The starting design is a nanobody that sits against a helical stretch of its target, a YCII-related domain-containing protein from Bacteroidota. All structures here are modeled, and the effects on binding are estimates that no experiment has tested.

Target sequence: MKQYLITGYDHTDEGALKRRMDVRPHHLDGVHELLANNNYVMGGSILDDAGKMIGSVMVLQFETEEELEAWKKGEIYITAGVWETVDVKPFRVAVSVAM

Starting nanobody: QVQLVESGGGLVQPGGSLRLSCAASGFAEGDFFFSAMGWFRQAPGQGLEAVAAISVSGGGTYYADSVKGRFTISRDNSKNTLYLQMNSLRAEDTAVYYCAALRIFTKTGLYIADYWGQGTLVTVSS

Backbone model:
């Protein structure tokens, strides 16, 4: 599978965190689907110094670029405007832990 | 630390109803644990059976064929609580019922459970 590093940064307006929290359950439903299909390697929230969520990192893997693009079209943090910017880079995990 | 506590079990006659609750606590930060949830049961001398499961948003559910149409899973994310409404109970529903937090749960019913409650006994008997 080809691996991708996905970095999303939220908007910086007063409503940004609320937009993230309003749809986060749906985002996490999507993570469960990625896990079941062996498409999810790891991910989490980027935090500011106060511990507030300001973005996301995801390492995903897919057989084809078409699958990656289909994921992007369905990702609610993209479609509902949680992420202001999204960066996608080819990636290779060097070392990971089981837990 | 994550804690799941079931309640609402008891003795009921065939055809009766019960509502199970599972209170969840100890999840990091969020007002609600952001986990898919499930109900499982174990009858005497039997293995563990998945009864029902619900996605994080509540938009996706799974039911075992043996309980379809009789049991309803729901969740209230604002109260960190999972429910199982059990109607038209039968003797075969007698079991210890466990609440579980699922690391994986999909629309097709695939699941992996990470955290378990202690269980609540449901006895369906005349």
């Amino acid at each position: 599978m080809k691996q991708y590093l996905i970095t999303g940064y939220d908007h910086t307006d007063e409503g940004a965190l609320k937009r993230r929290m309003d749809v986060r359950p749906h985002h996490l439903d999507g993570v469960h689907e990625l896990l079941a299909n062996n498409n999810y390697v790891m991910g989490g929230s980027i935090l500011d110094d106060a511990g507030k969520m300001i973005g996301s990192v995801m390492v995903l893997q897919f057989e084809t670029e078409e699958e990656l693009e289909a994921w992007k079209k369905g990702e609610i943090y993209i479609t509902a405007g949680v992420w202001e910017t999204v960066d996608v880079k080819p990636f290779r995990v060097a070392v990971s832990v089981a837990m | 630390q994550v804690q799941l506590v079931e309640s609402g079990g008891g003795l009921v006659q065939p055809g009766g109803s019960l509502r199970l609750s599972c209170a969840a606590s100890g999840f990091a930060e969020g007002d609600f644990f952001f986990s898919a949830m499930g109900w499982f049961r174990q009858a005497p001398g039997q293995g563990l059976e998945a009864v029902a499961a619900i996605s994080v948003s509540g938009g996706g559910t799974y039911y075992a064929d043996s309980v379809k149409g009789r049991f309803t899973i729901s969740r209230d994310n604002s109260k960190n609580t999972l429910y199982l409404q059990m109607n038209s109970l039968r003797a075969e529903d007698t079991a210890v019922y466990y609440c579980a937090a699922l690391r994986i749960f999909t629309k097709t019913g695939l699941y992996i459970a990470d955290y378990w409650g202690q269980g609540t006994l449901v006895t369906v008997s005349s």

Numbering runs sequentially along each chain. The binder's CDR1 rests F34 against target R24 and L28. In CDR2, V56 and S57 cover target P25, H26 and L28 and hydrogen-bond to target D29. CDR3 lies farther along, across target H32, E33, L35 and A36. Each variant is compared with its parent, the best design up to that point.

What happens with R103->I, at a CDR3 position that makes a backbone hydrogen bond with target H32?

Prediction: The variant ranks lower than the parent, and its placement on the target is uncertain. Isoleucine has the same backbone groups as arginine, but its branching may alter the loop shape that presents them.

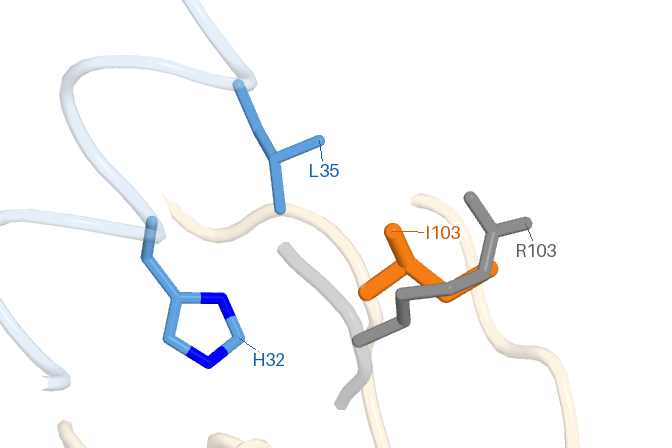
R103->I near target H32 and L35, with the old side chain in gray, the new one in orange and target residues in blue. Only one of the repeated predictions is pictured each time, with dashes for its possible hydrogen bonds; the description keeps to bonds found in a majority of the models.

What about F34->E with S57->Y? Binder F34 lies against target R24 and L28, while S57 touches target P25 and H26 and hydrogen-bonds to D29.

Prediction: This is expected to be a much weaker binder. No reliable pose emerges. A charge beside target L28 and a large ring in place of a small serine could each be costly, and their effects cannot be separated.

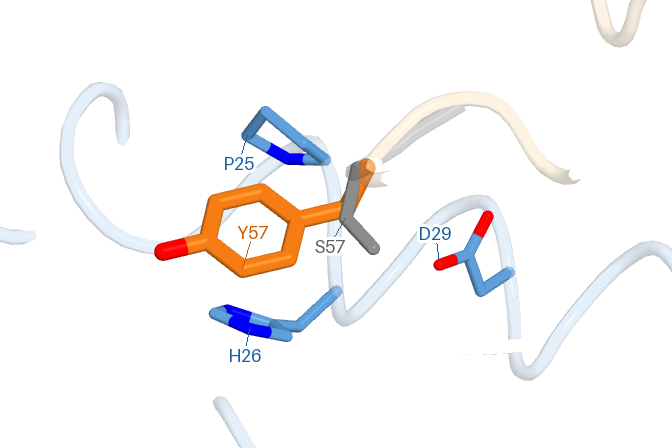
S57->Y beside target P25, H26 and D29.

How does S57->M fare alongside T106->A? The serine bonds to target D29, and T106 in CDR3 leans on target E33.

Prediction: The pair is predicted to be very harmful. The new contacts are unclear, but methionine lacks the hydroxyl that suits an aspartate partner, and alanine offers target E33 less surface. Either loss may contribute.

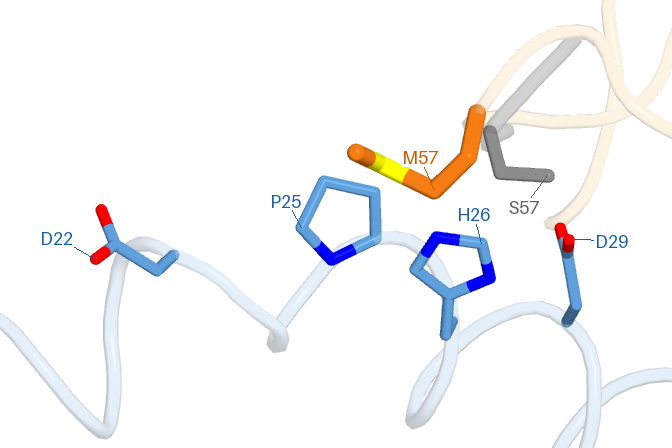
S57->M, overlaid on the parent's pose, with target D22, P25, H26 and D29.

Suppose S57->T is paired with R103->E, changing residues that hydrogen-bond to target D29 and H32, respectively. What follows?

Prediction: The variant ranks far lower, with no dependable placement. Threonine keeps a hydroxyl, though its extra methyl may crowd the site. Glutamate reverses a charge near a surface that carries target D29 and E33, so repulsion is also plausible.

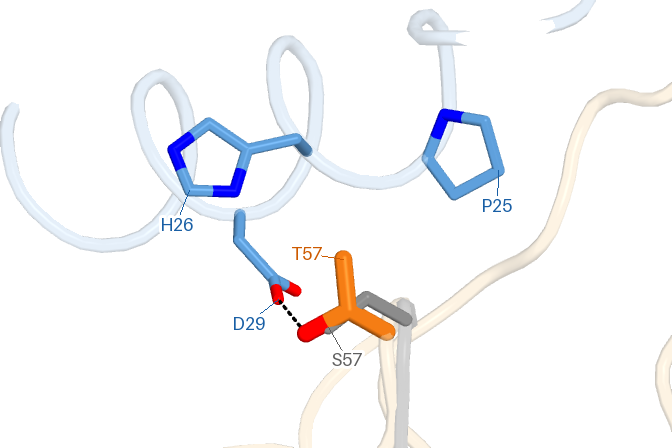
S57->T next to target P25, H26 and D29.

What does I104->T do, where the CDR3 isoleucine nestles against target L35 and A36?

Prediction: The nanobody is predicted to bind more weakly. The model leaves the threonine's contacts unsettled, but a smaller, more polar side chain is probably a poorer match for these nonpolar target residues.

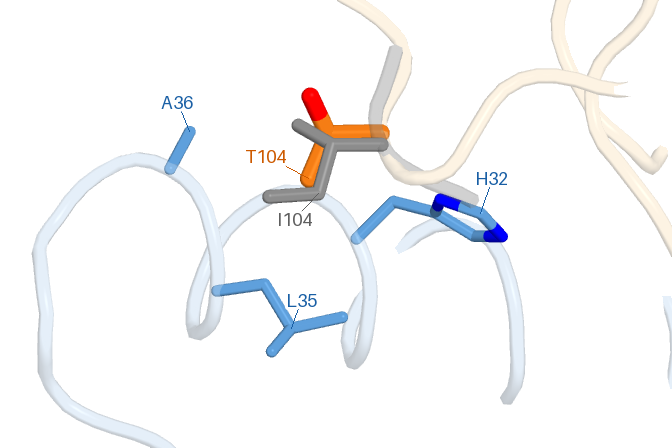
I104->T with target H32, L35 and A36.

And L110->G, at the CDR3 leucine that meets target A36?

Prediction: This variant is inferior by the score, and its pose is in doubt. Glycine removes the side chain and frees the backbone, so it may cost both nonpolar contact and loop stability.

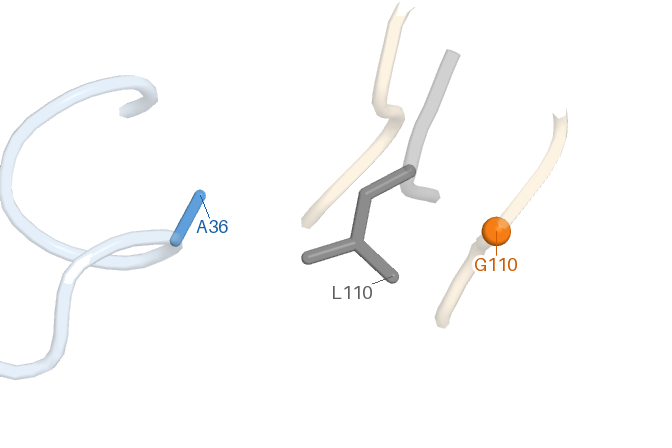
L110->G beside target A36.

What comes of combining V56->G, L102->V and I104->L? Binder V56 covers target P25 and L28 and makes a backbone hydrogen bond with D29. Binder L102 grazes target H32, and I104 meets target L35 and A36.

Prediction: Much weaker binding is expected. The complex is too uncertain to read. Losing the valine's nonpolar surface is a plausible cause, although the two CDR3 edits also change side-chain shape and may share the blame.

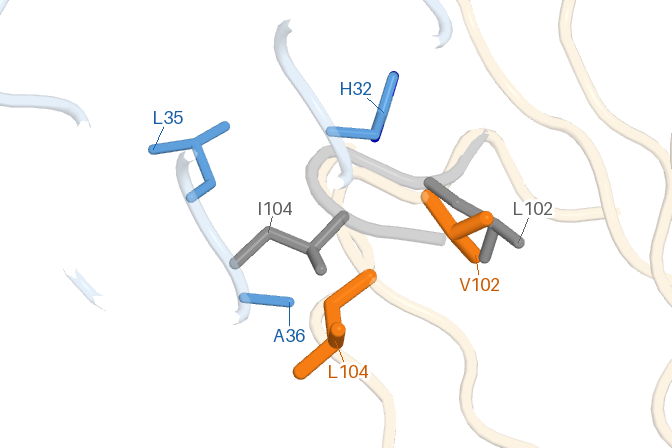
I104->L and L102->V, superimposed on the parent's pose, with target H32, L35 and A36.

How do F34->M and L102->D compare with the parent, whose F34 contacts target R24 and L28 and whose L102 only brushes target H32?

Prediction: Together they rank lower, without a trustworthy pose. Flexible methionine may replace a flat ring poorly, or aspartate may be ill suited to a place that held a nonpolar leucine.

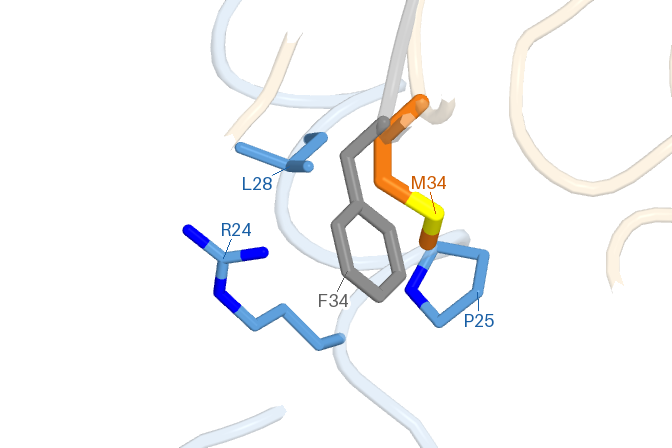
F34->M near target R24, P25 and L28.

What is the effect of S35->Y, at a CDR1 serine with no consistent target contact?

Prediction: The variant is predicted to bind much more tightly and becomes the parent. The tyrosine itself only skims target H32, but binder F34 gains a backbone hydrogen bond with that histidine, and binder V56 now presses against it too. The ring's own contact seems too slight to explain the gain, so it may work by settling the neighboring loops around the histidine.

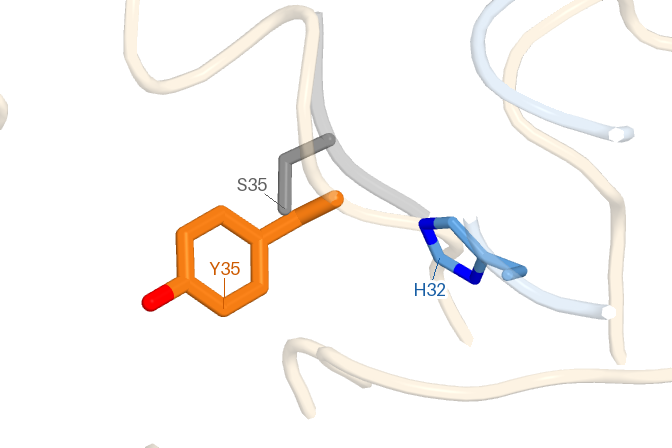
S35->Y beside target H32.

With binder Y35 in place, what do V56->F and T106->Y do? The valine now contacts target P25, L28 and H32 and keeps its backbone bond with D29, while the threonine rests on target E33.

Prediction: The result is far inferior by the score, and the model cannot place it with confidence. Both edits put large rings where compact side chains sit, which may keep the loops from closing onto the target.

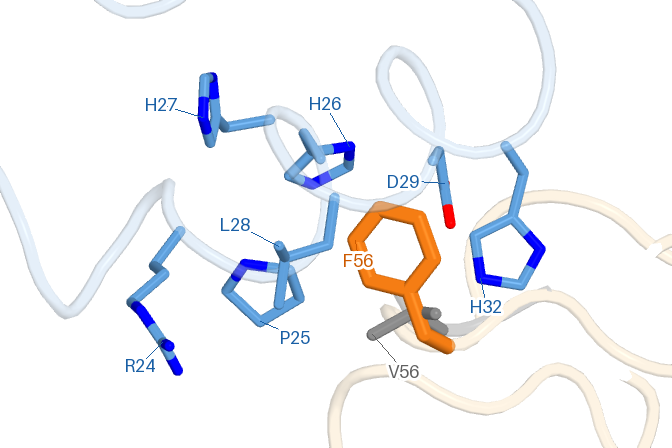
V56->F, laid over the parent's pose, with target residues including P25, L28, D29 and H32.

What if F34->I, S55->K and T106->I come together? In this parent, F34 touches target L28 and makes its backbone bond with H32, S55 hydrogen-bonds to target D29, and T106 meets target E33.

Prediction: The combination is predicted to be very harmful. Its contacts remain unresolved. Lysine could attract an aspartate, yet it may be too long to stand in for a short serine bond. Either isoleucine could also disturb the fit.

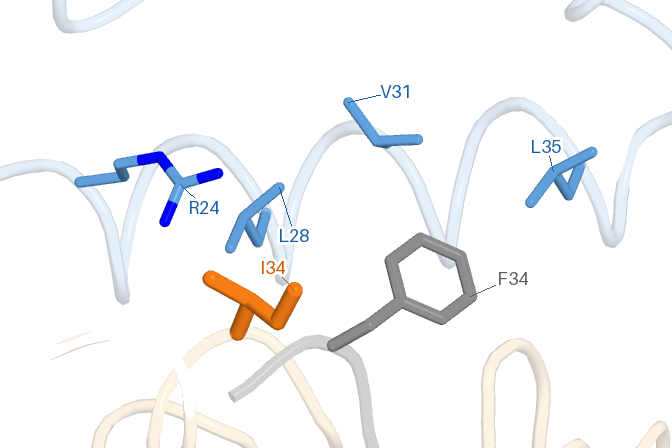
F34->I among target R24, L28, V31 and L35.

Where do S57->V and R103->Y leave the design, given the serine's hydrogen bonding to target D29 and the arginine's backbone bond with target H32?

Prediction: It ranks far below the parent, with no clear binding arrangement. Valine is fairly small, but its side chain cannot hydrogen-bond to the aspartate. Replacing the arginine may add to the cost, as it was unfavorable with isoleucine.

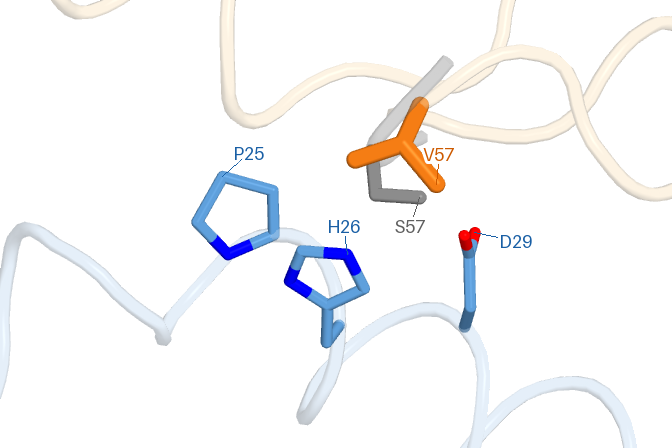
S57->V with target P25, H26 and D29.

How about S57->K, I104->L and F105->R? Binder S57 bonds to target D29, I104 lies against target L35 and A36, and F105 makes a backbone hydrogen bond with target H32.

Prediction: This is expected to be a far weaker binder, and its geometry is uncertain. Adding positive charge near an acidic surface is not enough here, perhaps because the long side chains fit poorly. Leucine may also fill the isoleucine's space less well.

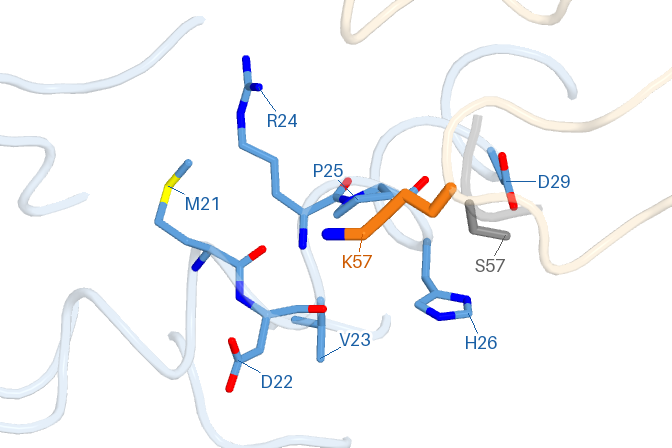
S57->K, placed on the parent's pose, with target residues including D22, P25, H26 and D29.

What results from S55->T, I104->N and F105->Y? The serine bonds to target D29, the isoleucine covers target L35 and A36, and the phenylalanine has a backbone bond with target H32.

Prediction: The variant is predicted to bind much more weakly. No convincing pose is found. A polar asparagine facing nonpolar residues is a reasonable suspect, in line with I104->T, but the two milder-looking edits cannot be cleared.

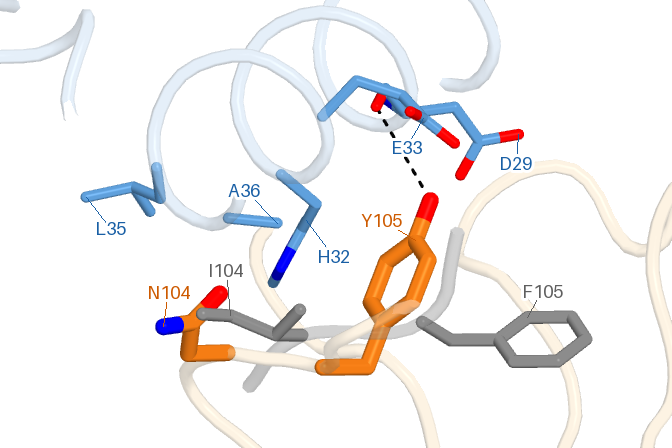
I104->N and F105->Y with target D29, H32, E33, L35 and A36.

What do Y35->N, S57->H and L102->N bring? Binder Y35 and L102 each lightly touch target H32, and S57 sits by target P25 and H26 while bonding to D29.

Prediction: By the score, the variant is far inferior, and its contacts cannot be assigned. It gives up the helpful tyrosine and puts a ring in the serine's place, and either could matter, as could the loss of the leucine.

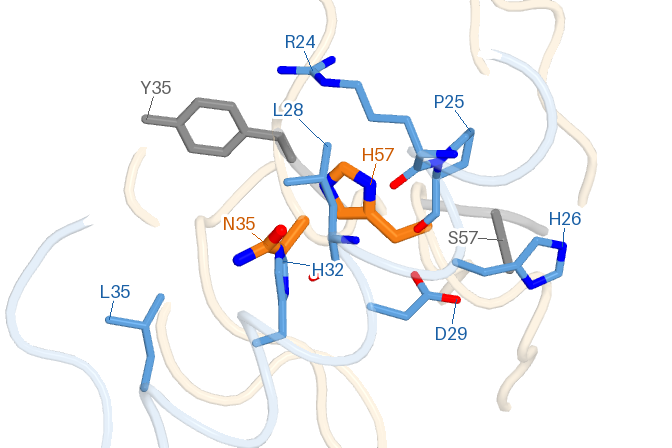
S57->H and Y35->N, overlaid on the parent's pose, with target residues including P25, H26, D29 and H32.

What happens with G59->S and G60->H, at two CDR2 glycines that have no lasting contact with the target?

Prediction: The pair is predicted to be helpful, and both edits pass into the new parent. Binder S59 hydrogen-bonds to target D29, while H60 just reaches the same residue. Another hydroxyl around the aspartate is a likely benefit, and replacing glycines may also stiffen the loop, but neither edit is tested alone.

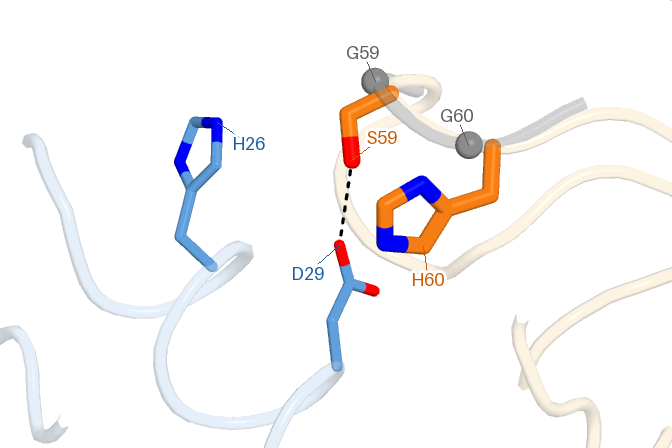
G59->S and G60->H near target H26 and D29.

How do F33->I, A36->S and V56->I fare? In the binder's CDR1, F33 grazes target R24 and L28, and A36 brushes target H32. Binder V56 covers target P25, L28 and H32 and has a backbone bond with D29.

Prediction: The variant ranks higher, and all three edits are kept. Binder I33 lies against target P25 and L28, binder S36 hydrogen-bonds to target H32, and I56 retains the valine's contacts. Closer nonpolar packing and a new polar partner for the histidine could both help, though the credit belongs to the set.

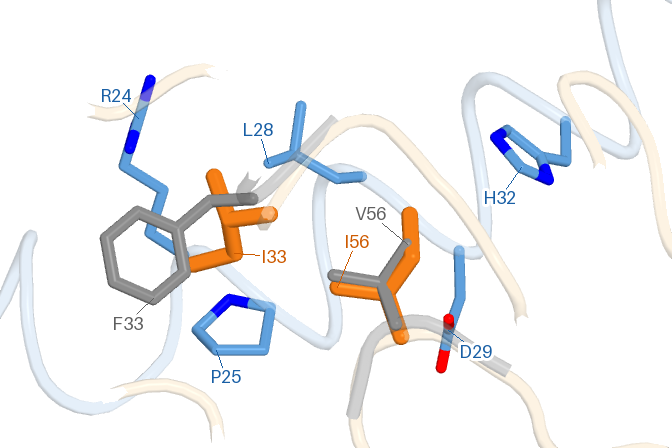
V56->I and F33->I with target R24, P25, L28, D29 and H32.

This last variant is the best overall and is expected to be a much stronger binder than the start. It carries F33->I, S35->Y, A36->S, V56->I, G59->S and G60->H, and its interface is modeled with confidence.

Final nanobody: QVQLVESGGGLVQPGGSLRLSCAASGFAEGDFIFYSMGWFRQAPGQGLEAVAAISISGSHTYYADSVKGRFTISRDNSKNTLYLQMNSLRAEDTAVYYCAALRIFTKTGLYIADYWGQGTLVTVSS

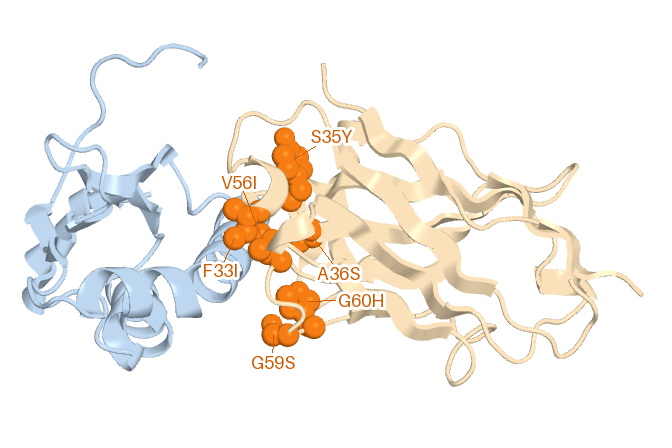
The whole final complex, with the target in pale blue, the binder in pale orange and side chains that differ from the start as orange spheres.

What, then, does this target want from a binder?

The predictions favor small hydroxyl side chains around target D29, supplied by binder S55, S57 and S59. Beside them, they favor nonpolar cover for target P25 and L28, from compact, branched residues at binder positions 33 and 56, with F34 also on the leucine. Target H32 is held by a hydrogen bond from binder S36 and by backbone bonds involving F34, R103 and F105. Tyrosine at binder position 35, the only edit predicted to help in isolation, seems to support that arrangement indirectly. In CDR3, nonpolar I104 and L110 suit the patch at target L35 and A36, while T106 and a backbone bond from K107 engage target E33.

The single edits argue against a polar residue at binder position 104, glycine at 110 and isoleucine at 103. Every variant that replaces binder S57 ranks far lower, as do those with glycine or phenylalanine at 56, although these always come with other edits. On balance, the predictions favor keeping the existing hydrogen bonds and nonpolar contacts, avoiding bulk or charge in place of the serines, and adding contacts from nearby positions that scarcely engage the target.